Designing a minibinder for a GLPGLI family protein

The target is a GLPGLI family protein from Bacteroides graminisolvens.

Target sequence: MSTKKHLLISLTLVSSSLFAQNMKVVYQEEMRSFVQMNMSGSTSPKQEHVSKKEMVLLYNNGESVYEPVVNHSDEEAVPVQGSPGMKIVMMGNDVKVYKNQKAKEVISEEFIMDRKFLIVDSLKDYNWQLINEDREINGYKCKKATDKSGQTTAWYCLDVPVNDGPYMFWGLPGLIIQLEHQNKKVTATNIAQVSDSEYPIEKPKEGKKVTRKEFDETMMKKMKEMGMPSAGGANVKVNIIQR

Starting binder: MEQRLLDNVKAGDQIVFPEVIIDADGIVEAESEQEENVRRIRLRYPDGEKGILTIIVPLNWNQ

In silico complex, binder last:
């Protein structure tokens, strides 16, 4: 009886077109401010304002972009207690942040008034302090971390093994589900896989190139110019935009 | 936009600062100053009434 020799070379076909995907994380961003009106010695209570917008993180293999949801509406005007007929809109920045973890690169698109800037920076090491404290956020089991300054708190999910998050924040052993930084709280509400053709990760290319330091100095100068009081007997300076 | 004197503010006009837009209904004059995370806007009305609008942007979420 002859022994058949079967040499089977198994060629495993991997469909690359079915795996051309990015991870999409939807974040709700809350921005906190306070407003208080004093009219001729009558002080209204301090009024908290929390504005909200939606942001998206697109991630694949150490490359990410964090950007506003397309067609997001502006913040609504709110009445000021103690000043009938006065309404305010609290302003936020339009921000787009690209991160490349292999290149150690951060590129941000930000605005001062109507002027676009391209901020080129290095990816920062946050030296996270990992805290053995648990919290469930939108069904995600999270652990706490703080940066060295104690001014940033992050809640990250080990079950989503992506070392990325909102803005320039990264480097935790799981996706950042909630971030508290300055007047902002950013919370993940949805995670999905999406096609990279519909949701591309693209490096911003347009705007005046600056460092983060140069941008911050320019912003500070502009804020002071708009906030300068009139000298004695002088006129008041404000910006006017006709609706 | 450059800062300028407000002398003919009308209903529907907006006063714009980096952190806030204000509908200026009934205001004839405004003066602003900023110190760190606080902006104070001194307001004058046609009847001579004066107000101070204070805007505070917290430095930390829990403050």
């Amino acid at each position: 009886m002859s022994t058949k020799k079967h040499l089977l070379i198994s060629l495993t076909l991997v469909s690359s077109s079915l795996f051309a995907q990015n991870m999409k994380v939807v974040y709700q961003e809350e921005m906190r401010s306070f407003v208080q009106m004093n009219m001729s010695g009558s002080t209204s209570p301090k009024q908290e304002h929390v504005s909200k917008k939606e942001m998206v993180l697109l991630y694949n293999n150490g490359e990410s972009v964090y950007e506003p949801v397309v067609n997001h509406s502006d913040e609504e005007a709110v009445p000021v207690q103690g000043s009938p007929g006065m309404k305010i809109v609290m302003m936020g920045n339009d921000v787009k942040v690209y991160k490349n973890q292999k290149a150690k690169e951060v590129i941000s698109e930000e605005f001062i008034m109507d002027r676009k800037f391209l901020i080129v920076d290095s990816l920062k090491d946050y030296n996270w302090q990992l805290i053995n404290e648990d919290r469930e956020i939108n069904g995600y089991k999270c652990k706490k971390a703080t940066d060295k300054s104690g001014q940033t708190t992050a809640w990250y999910c080990l079950d989503v093994p992506v070392n990325d998050g909102p803005y320039m924040f990264w480097g935790l052993p799981g996706l950042i589900i909630q971030l508290e930084h300055q007047n902002k709280k950013v919370t993940a509400t949805n995670i999905a896989q999406v096609s990279d053709s519909e949701y591309p990760i693209e490096k911003p290319k347009e705007g005046k190139k600056v460092t983060r330091k140069e941008f911050d100095e320019t912003m500070m100068k502009k804020m002071k110019e708009m906030g300068m009081p009139s000298a004695g007997g002088a006129n008041v300076k404000v910006n006017i935009i006709q609706r | 936009m450059e800062q300028r004197l407000l002398d003919n503010v009308k209903a529907g006009d907006q006063i714009v600062f980096p952190e806030v837009i204000i509908d200026a209904d009934g205001i004839v004059e405004a003066e602003s100053e900023q110190e760190e995370n606080v902006r104070r806007i001194r307001l004058r009305y046609p009847d001579g009434e004066k107000g101070i609008l204070t805007i505070i942007v917290p430095l930390n979420w829990n403050q």

Every structure and binding effect described here is a computed prediction, not a measurement.

The first design changes binder Ile21 to Met and Arg39 to Ile, and is predicted to be severely damaging. Ile21 originally pairs its backbone with target Val89 and rests against Met91, while Arg39 only grazes the target. The variant cannot be placed reliably, and neither replacement can be singled out.

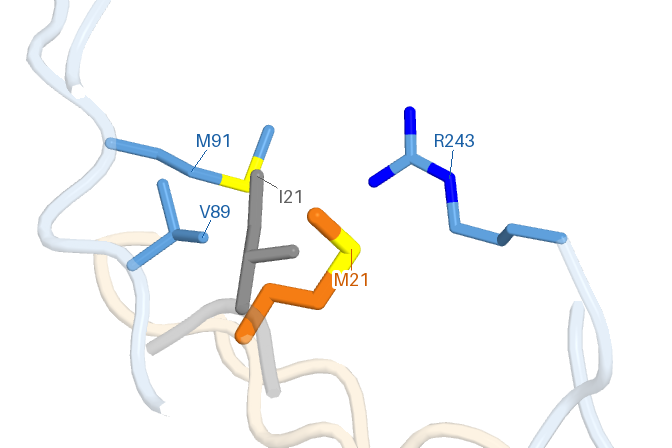
Ile21 to Met near target Val89, Met91 and Arg243, with the old side chain gray, the new one orange and target residues blue. Only one of the repeated predictions is pictured each time, with dashes for its possible hydrogen bonds; the description keeps to bonds found in a majority of the models.

Changing binder Pro18 to Phe is predicted to make binding much weaker. Proline lies against target Met223 and Met226. Phenylalanine instead meets Met90, Val236 and Val238 and makes backbone hydrogen bonds to Lys237 and Asn239, in a different binding arrangement. These new contacts apparently do not compensate for the rearrangement.

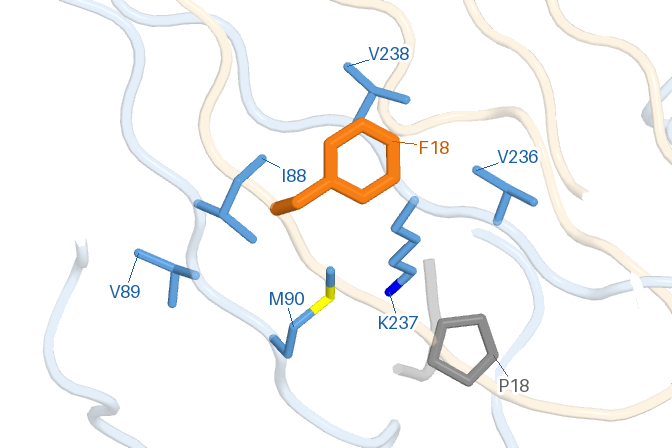
Pro18 to Phe near target Met90, Val236 and Val238, with the old binder overlaid on the new pose.

With Gln14 to Asn and Ile56 to Pro, the binder is predicted to bind far more weakly. No dependable complex emerges. In the parent sequence, these positions form backbone hydrogen bonds with target Ile241 and Phe34, respectively. Proline lacks an amide hydrogen and could disrupt strand pairing, although its effect is not isolated.

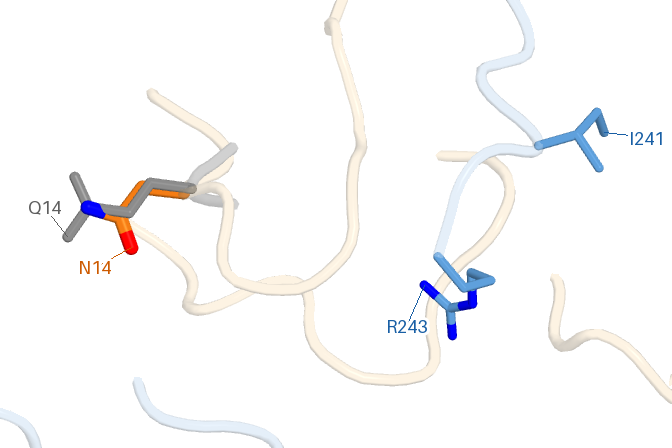
Gln14 to Asn near target Ile241 and Arg243.

Gln14 to Glu, on its own, is predicted to be highly damaging. Glutamine lies against target Arg243, so a negative charge might seem suitable. Yet the variant has no reliable placement, and the contacts do not explain why.

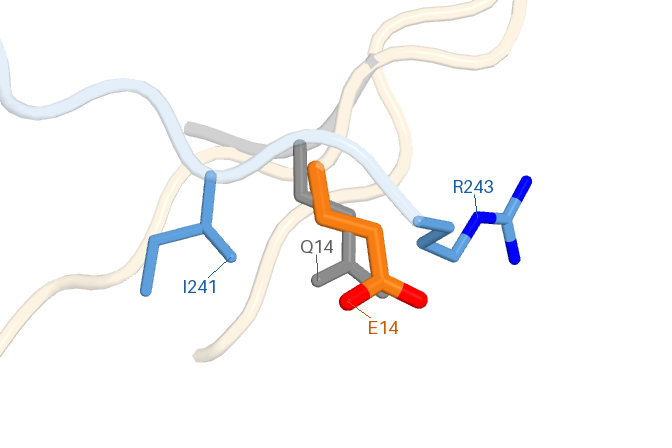
Gln14 to Glu, overlaid on the earlier pose beside target Ile241 and Arg243.

Much weaker binding is predicted for Pro58 to Lys. Both side chains at this binder loop position touch target Arg32 and Phe34, but lysine brings a positive charge close to the arginine. Repulsion and lost loop rigidity are plausible causes. The binder also shifts, and its Phe17 leaves target Val238.

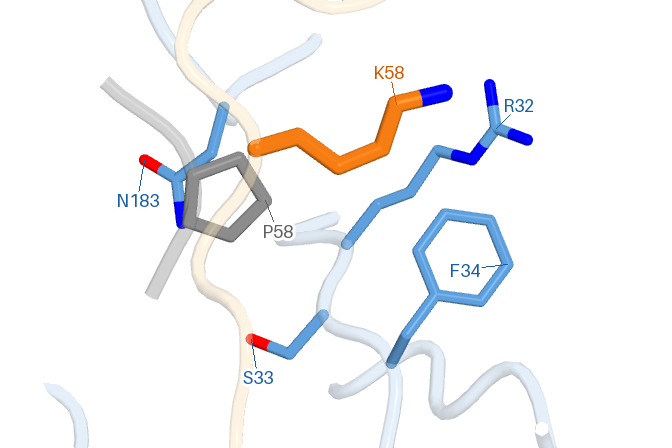
Pro58 to Lys near target Arg32 and Phe34.

The next design combines Arg39 to Lys with Gly51 to Phe and is predicted to bind more weakly. Lys39 makes no lasting contact. Phe51 rests on target Met37 and Met39, which glycine only brushes, but binder Leu6, Ile22 and Tyr45 lose contacts with target Val238, Ile88 and Met39, respectively. The ring may crowd its neighbours, though either replacement could be responsible.

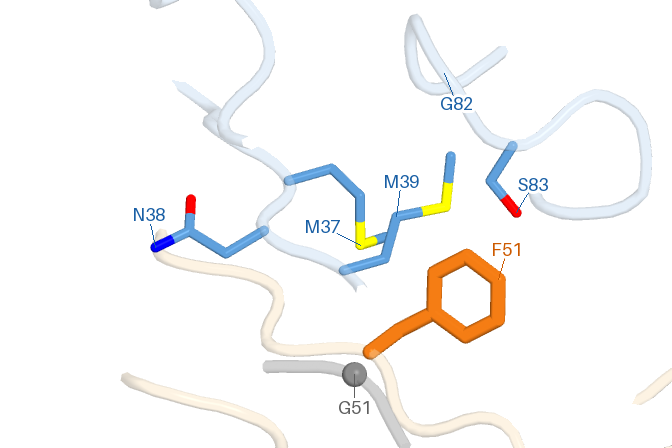
Gly51 to Phe near target Met37 and Met39.

Together, Ile22 to Met, Glu31 to Met and Pro58 to Phe are predicted to be very damaging. In the parent sequence, Ile22 sits against target Met86 and Ile88, Glu31 hydrogen-bonds to the Ser230 backbone, and Pro58 touches Arg32 and Phe34. The variant yields no trustworthy complex to show which change matters.

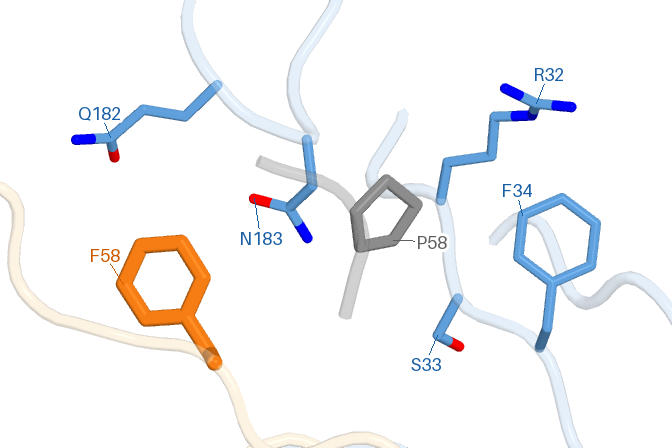
Pro58 to Phe, overlaid on the earlier pose beside target Arg32 and Phe34.

A design carrying Ile15 to Thr, Gln34 to Met and Asn62 to Tyr is predicted to bind much more weakly. Position 15 loses its hydrophobic contact with target Val238, and position 34 goes from a faint contact to no steady one. Tyr62 exchanges asparagine's hydrogen bond to target Glu180 for contacts with Met168 and Arg212. The binder shifts, and its Gln14 no longer pairs with target Ile241.

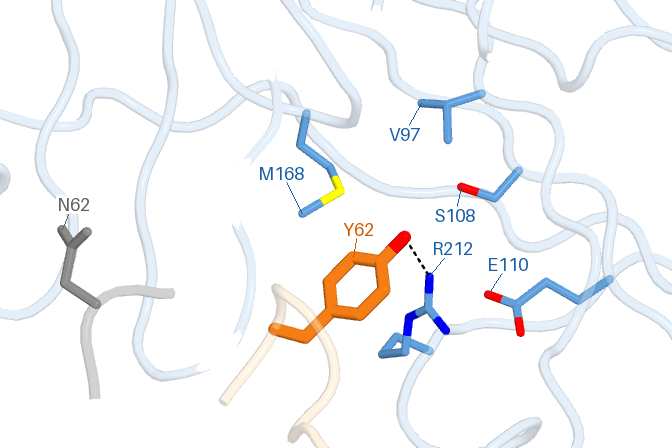
Asn62 to Tyr near target Met168 and Arg212, with the old binder overlaid on the new pose.

For Glu29 to Arg, the prediction is much weaker binding. Binder Glu29 has no stable target contact, yet reversing its charge leaves the complex unresolved. The contacts offer no explanation, though an effect on the binder's own fold is possible.

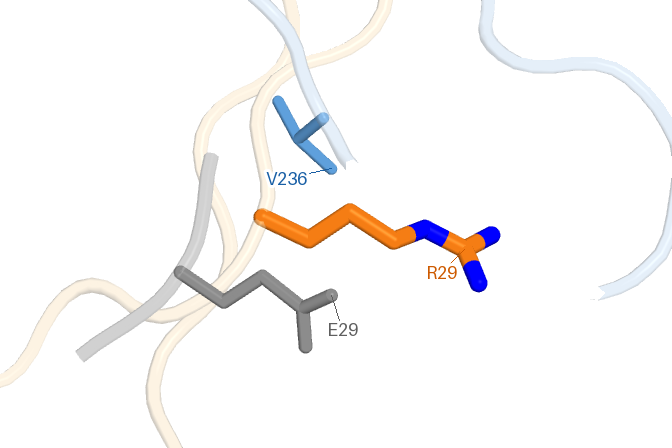
Glu29 to Arg, overlaid on the earlier pose near target Val236.

Changing Ile15 to Phe, Ile22 to Thr and Ile56 to Glu is predicted to be strongly damaging. The binder sits differently, with position 15 leaving target Val238 and position 22 leaving Met86 and Ile88. Glu56 keeps the backbone pairing with target Phe34 and adds a salt bridge to Lys46, which seemingly cannot offset the lost hydrophobic contacts.

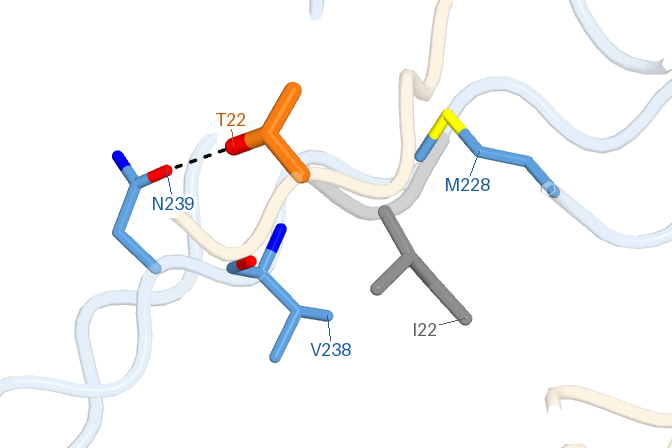
Ile22 to Thr near target Met228, Val238 and Asn239, with the old binder overlaid on the new pose.

Arg39 to Leu is predicted to be advantageous. Arginine only skims target Met223, Met226 and Gly227, whereas leucine settles against Val236. As the binder shifts, its Pro18, Ala24 and Ile41 gain contacts with target Met90, Met86 and Val238, respectively, while Leu6 and Gln14 lose some of theirs. A nonpolar side chain probably suits this greasy surface, although the earlier Ile39, accompanied by Met21, brought no predicted benefit. This design becomes the parent sequence.

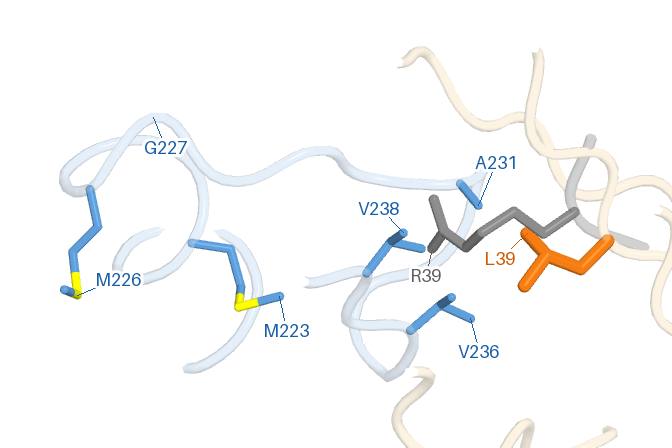
Arg39 to Leu near target Met223, Met226 and Val236.

With Tyr45 to Met, the binder is predicted to bind far more weakly. Both side chains touch target Met39, and the shifted binder even gains contacts with target Met86 and Met90. The contacts leave the result unexplained, but a rigid ring may support this region better than a flexible chain.

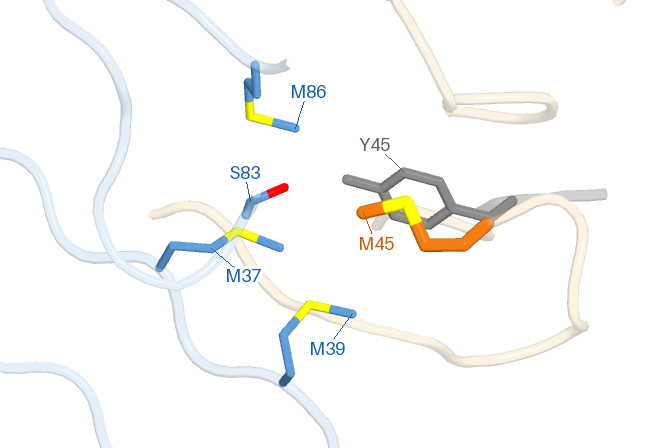
Tyr45 to Met near target Met37, Met39 and Ser83.

The combination of Ile21 to Val, Ala24 to Glu and Gln63 to Pro is predicted to be damaging. The shorter Val21 retains its pairing with target Val89 but no longer reaches Met91. Glu24 gains a hydrogen bond to the target Met86 backbone and loses alanine's pairing with Ile241. Pro63 gives up a hydrogen bond to target Arg32. Any of these losses could contribute.

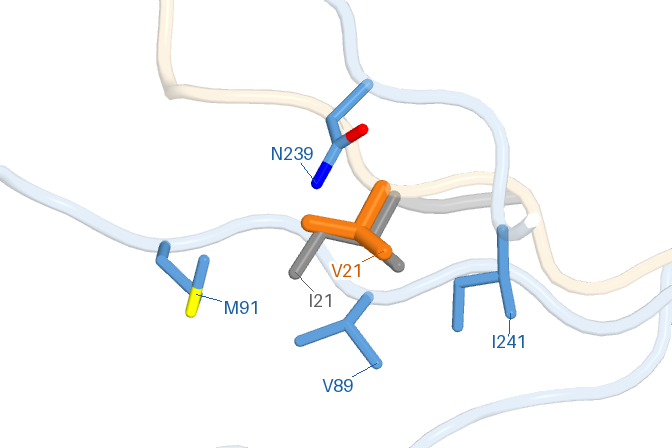
Ile21 to Val near target Val89, Met91 and Ile241.

Pro18 to Phe together with Val38 to Thr is predicted to make the binder bind more tightly. Proline touches target Met90, while phenylalanine also reaches Ser33 and Ile88. Position 38 has no steady contact before or after. The binder shifts, its Glu19 and Ile21 leaving their backbone partners while Met1, Gln3 and Leu5 meet target Gln242, Ile240 and Val238. Phe18 fared poorly in the starting binder, so its value may depend on Leu39 or Thr38. Both replacements join the parent sequence.

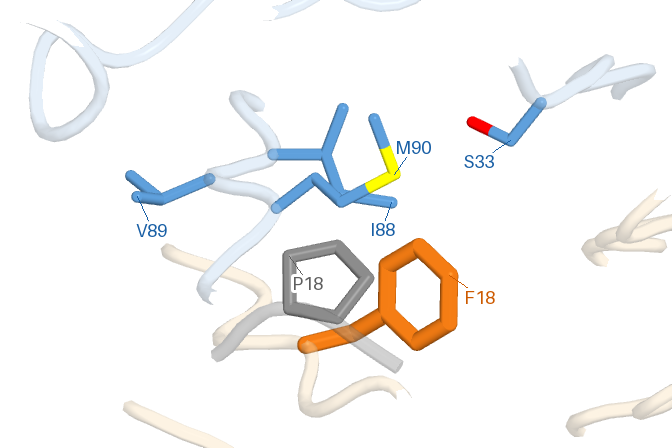
Pro18 to Phe near target Ser33, Ile88 and Met90, with the old binder overlaid on the new pose.

Tighter binding is predicted for Gln14 to Glu, Ile15 to Thr and Leu39 to Arg. By now binder Gln14 hydrogen-bonds to target Gln182, Asn183 and Lys184, and glutamate forms a salt bridge with that lysine. This new setting may explain why Glu14 fares differently than before, though its contribution is not isolated. Ile15 only grazes target Met219 and Met223, and Thr15 has no lasting contact, nor does either residue at position 39. All three replacements are kept.

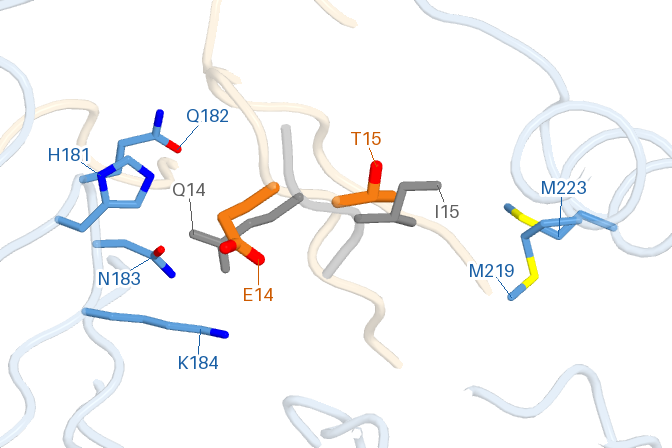
Gln14 to Glu and Ile15 to Thr near target Lys184, Met219 and Met223.

This last design is the best overall and is predicted to bind far more tightly than the starting binder. It carries Glu14, Thr15, Phe18 and Thr38, with the original Arg39 restored.

Final binder: MEQRLLDNVKAGDETVFFEVIIDADGIVEAESEQEENTRRIRLRYPDGEKGILTIIVPLNWNQ

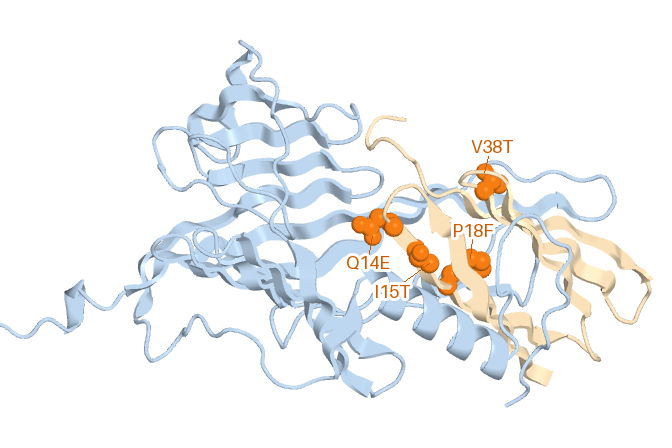
The final complex, with the target pale blue, the binder pale orange and side chains that differ from the start as orange spheres.

The predictions favor a binder that pairs with exposed target strand edges. Binder Phe17, Glu19, Ile21 and Asp23 make backbone hydrogen bonds with target Met91, Val89, Lys87 and Gly85, respectively. Binder Lys50, Ile52, Thr54 and Ile56 do the same with target Ser40, Asn38, Gln36 and Phe34. These positions need residues compatible with strand pairing.

Hydrophobic side chains are favored alongside these strands. Binder Phe18, Val20 and Ile22 cover target Met86, Ile88 and Met90, while binder Phe17 meets Met219 and Met223, Leu53 meets Met37, and Tyr45 meets Met39. In the binder's terminal loop, Pro58 and the large Trp61 ring flank target Arg32, and polar Asn62 hydrogen-bonds to target Glu180. An acidic residue at position 14 appears suitable when it faces target Lys184.

The predictions argue against lysine at binder position 58, methionine at 45 and arginine at 29. Less certainly, since these changes come in combinations, they discourage proline at 56, bulk at 51 and a polar residue at 22. Preferences at positions 14 and 18 appear to depend on the surrounding sequence and how the binder sits.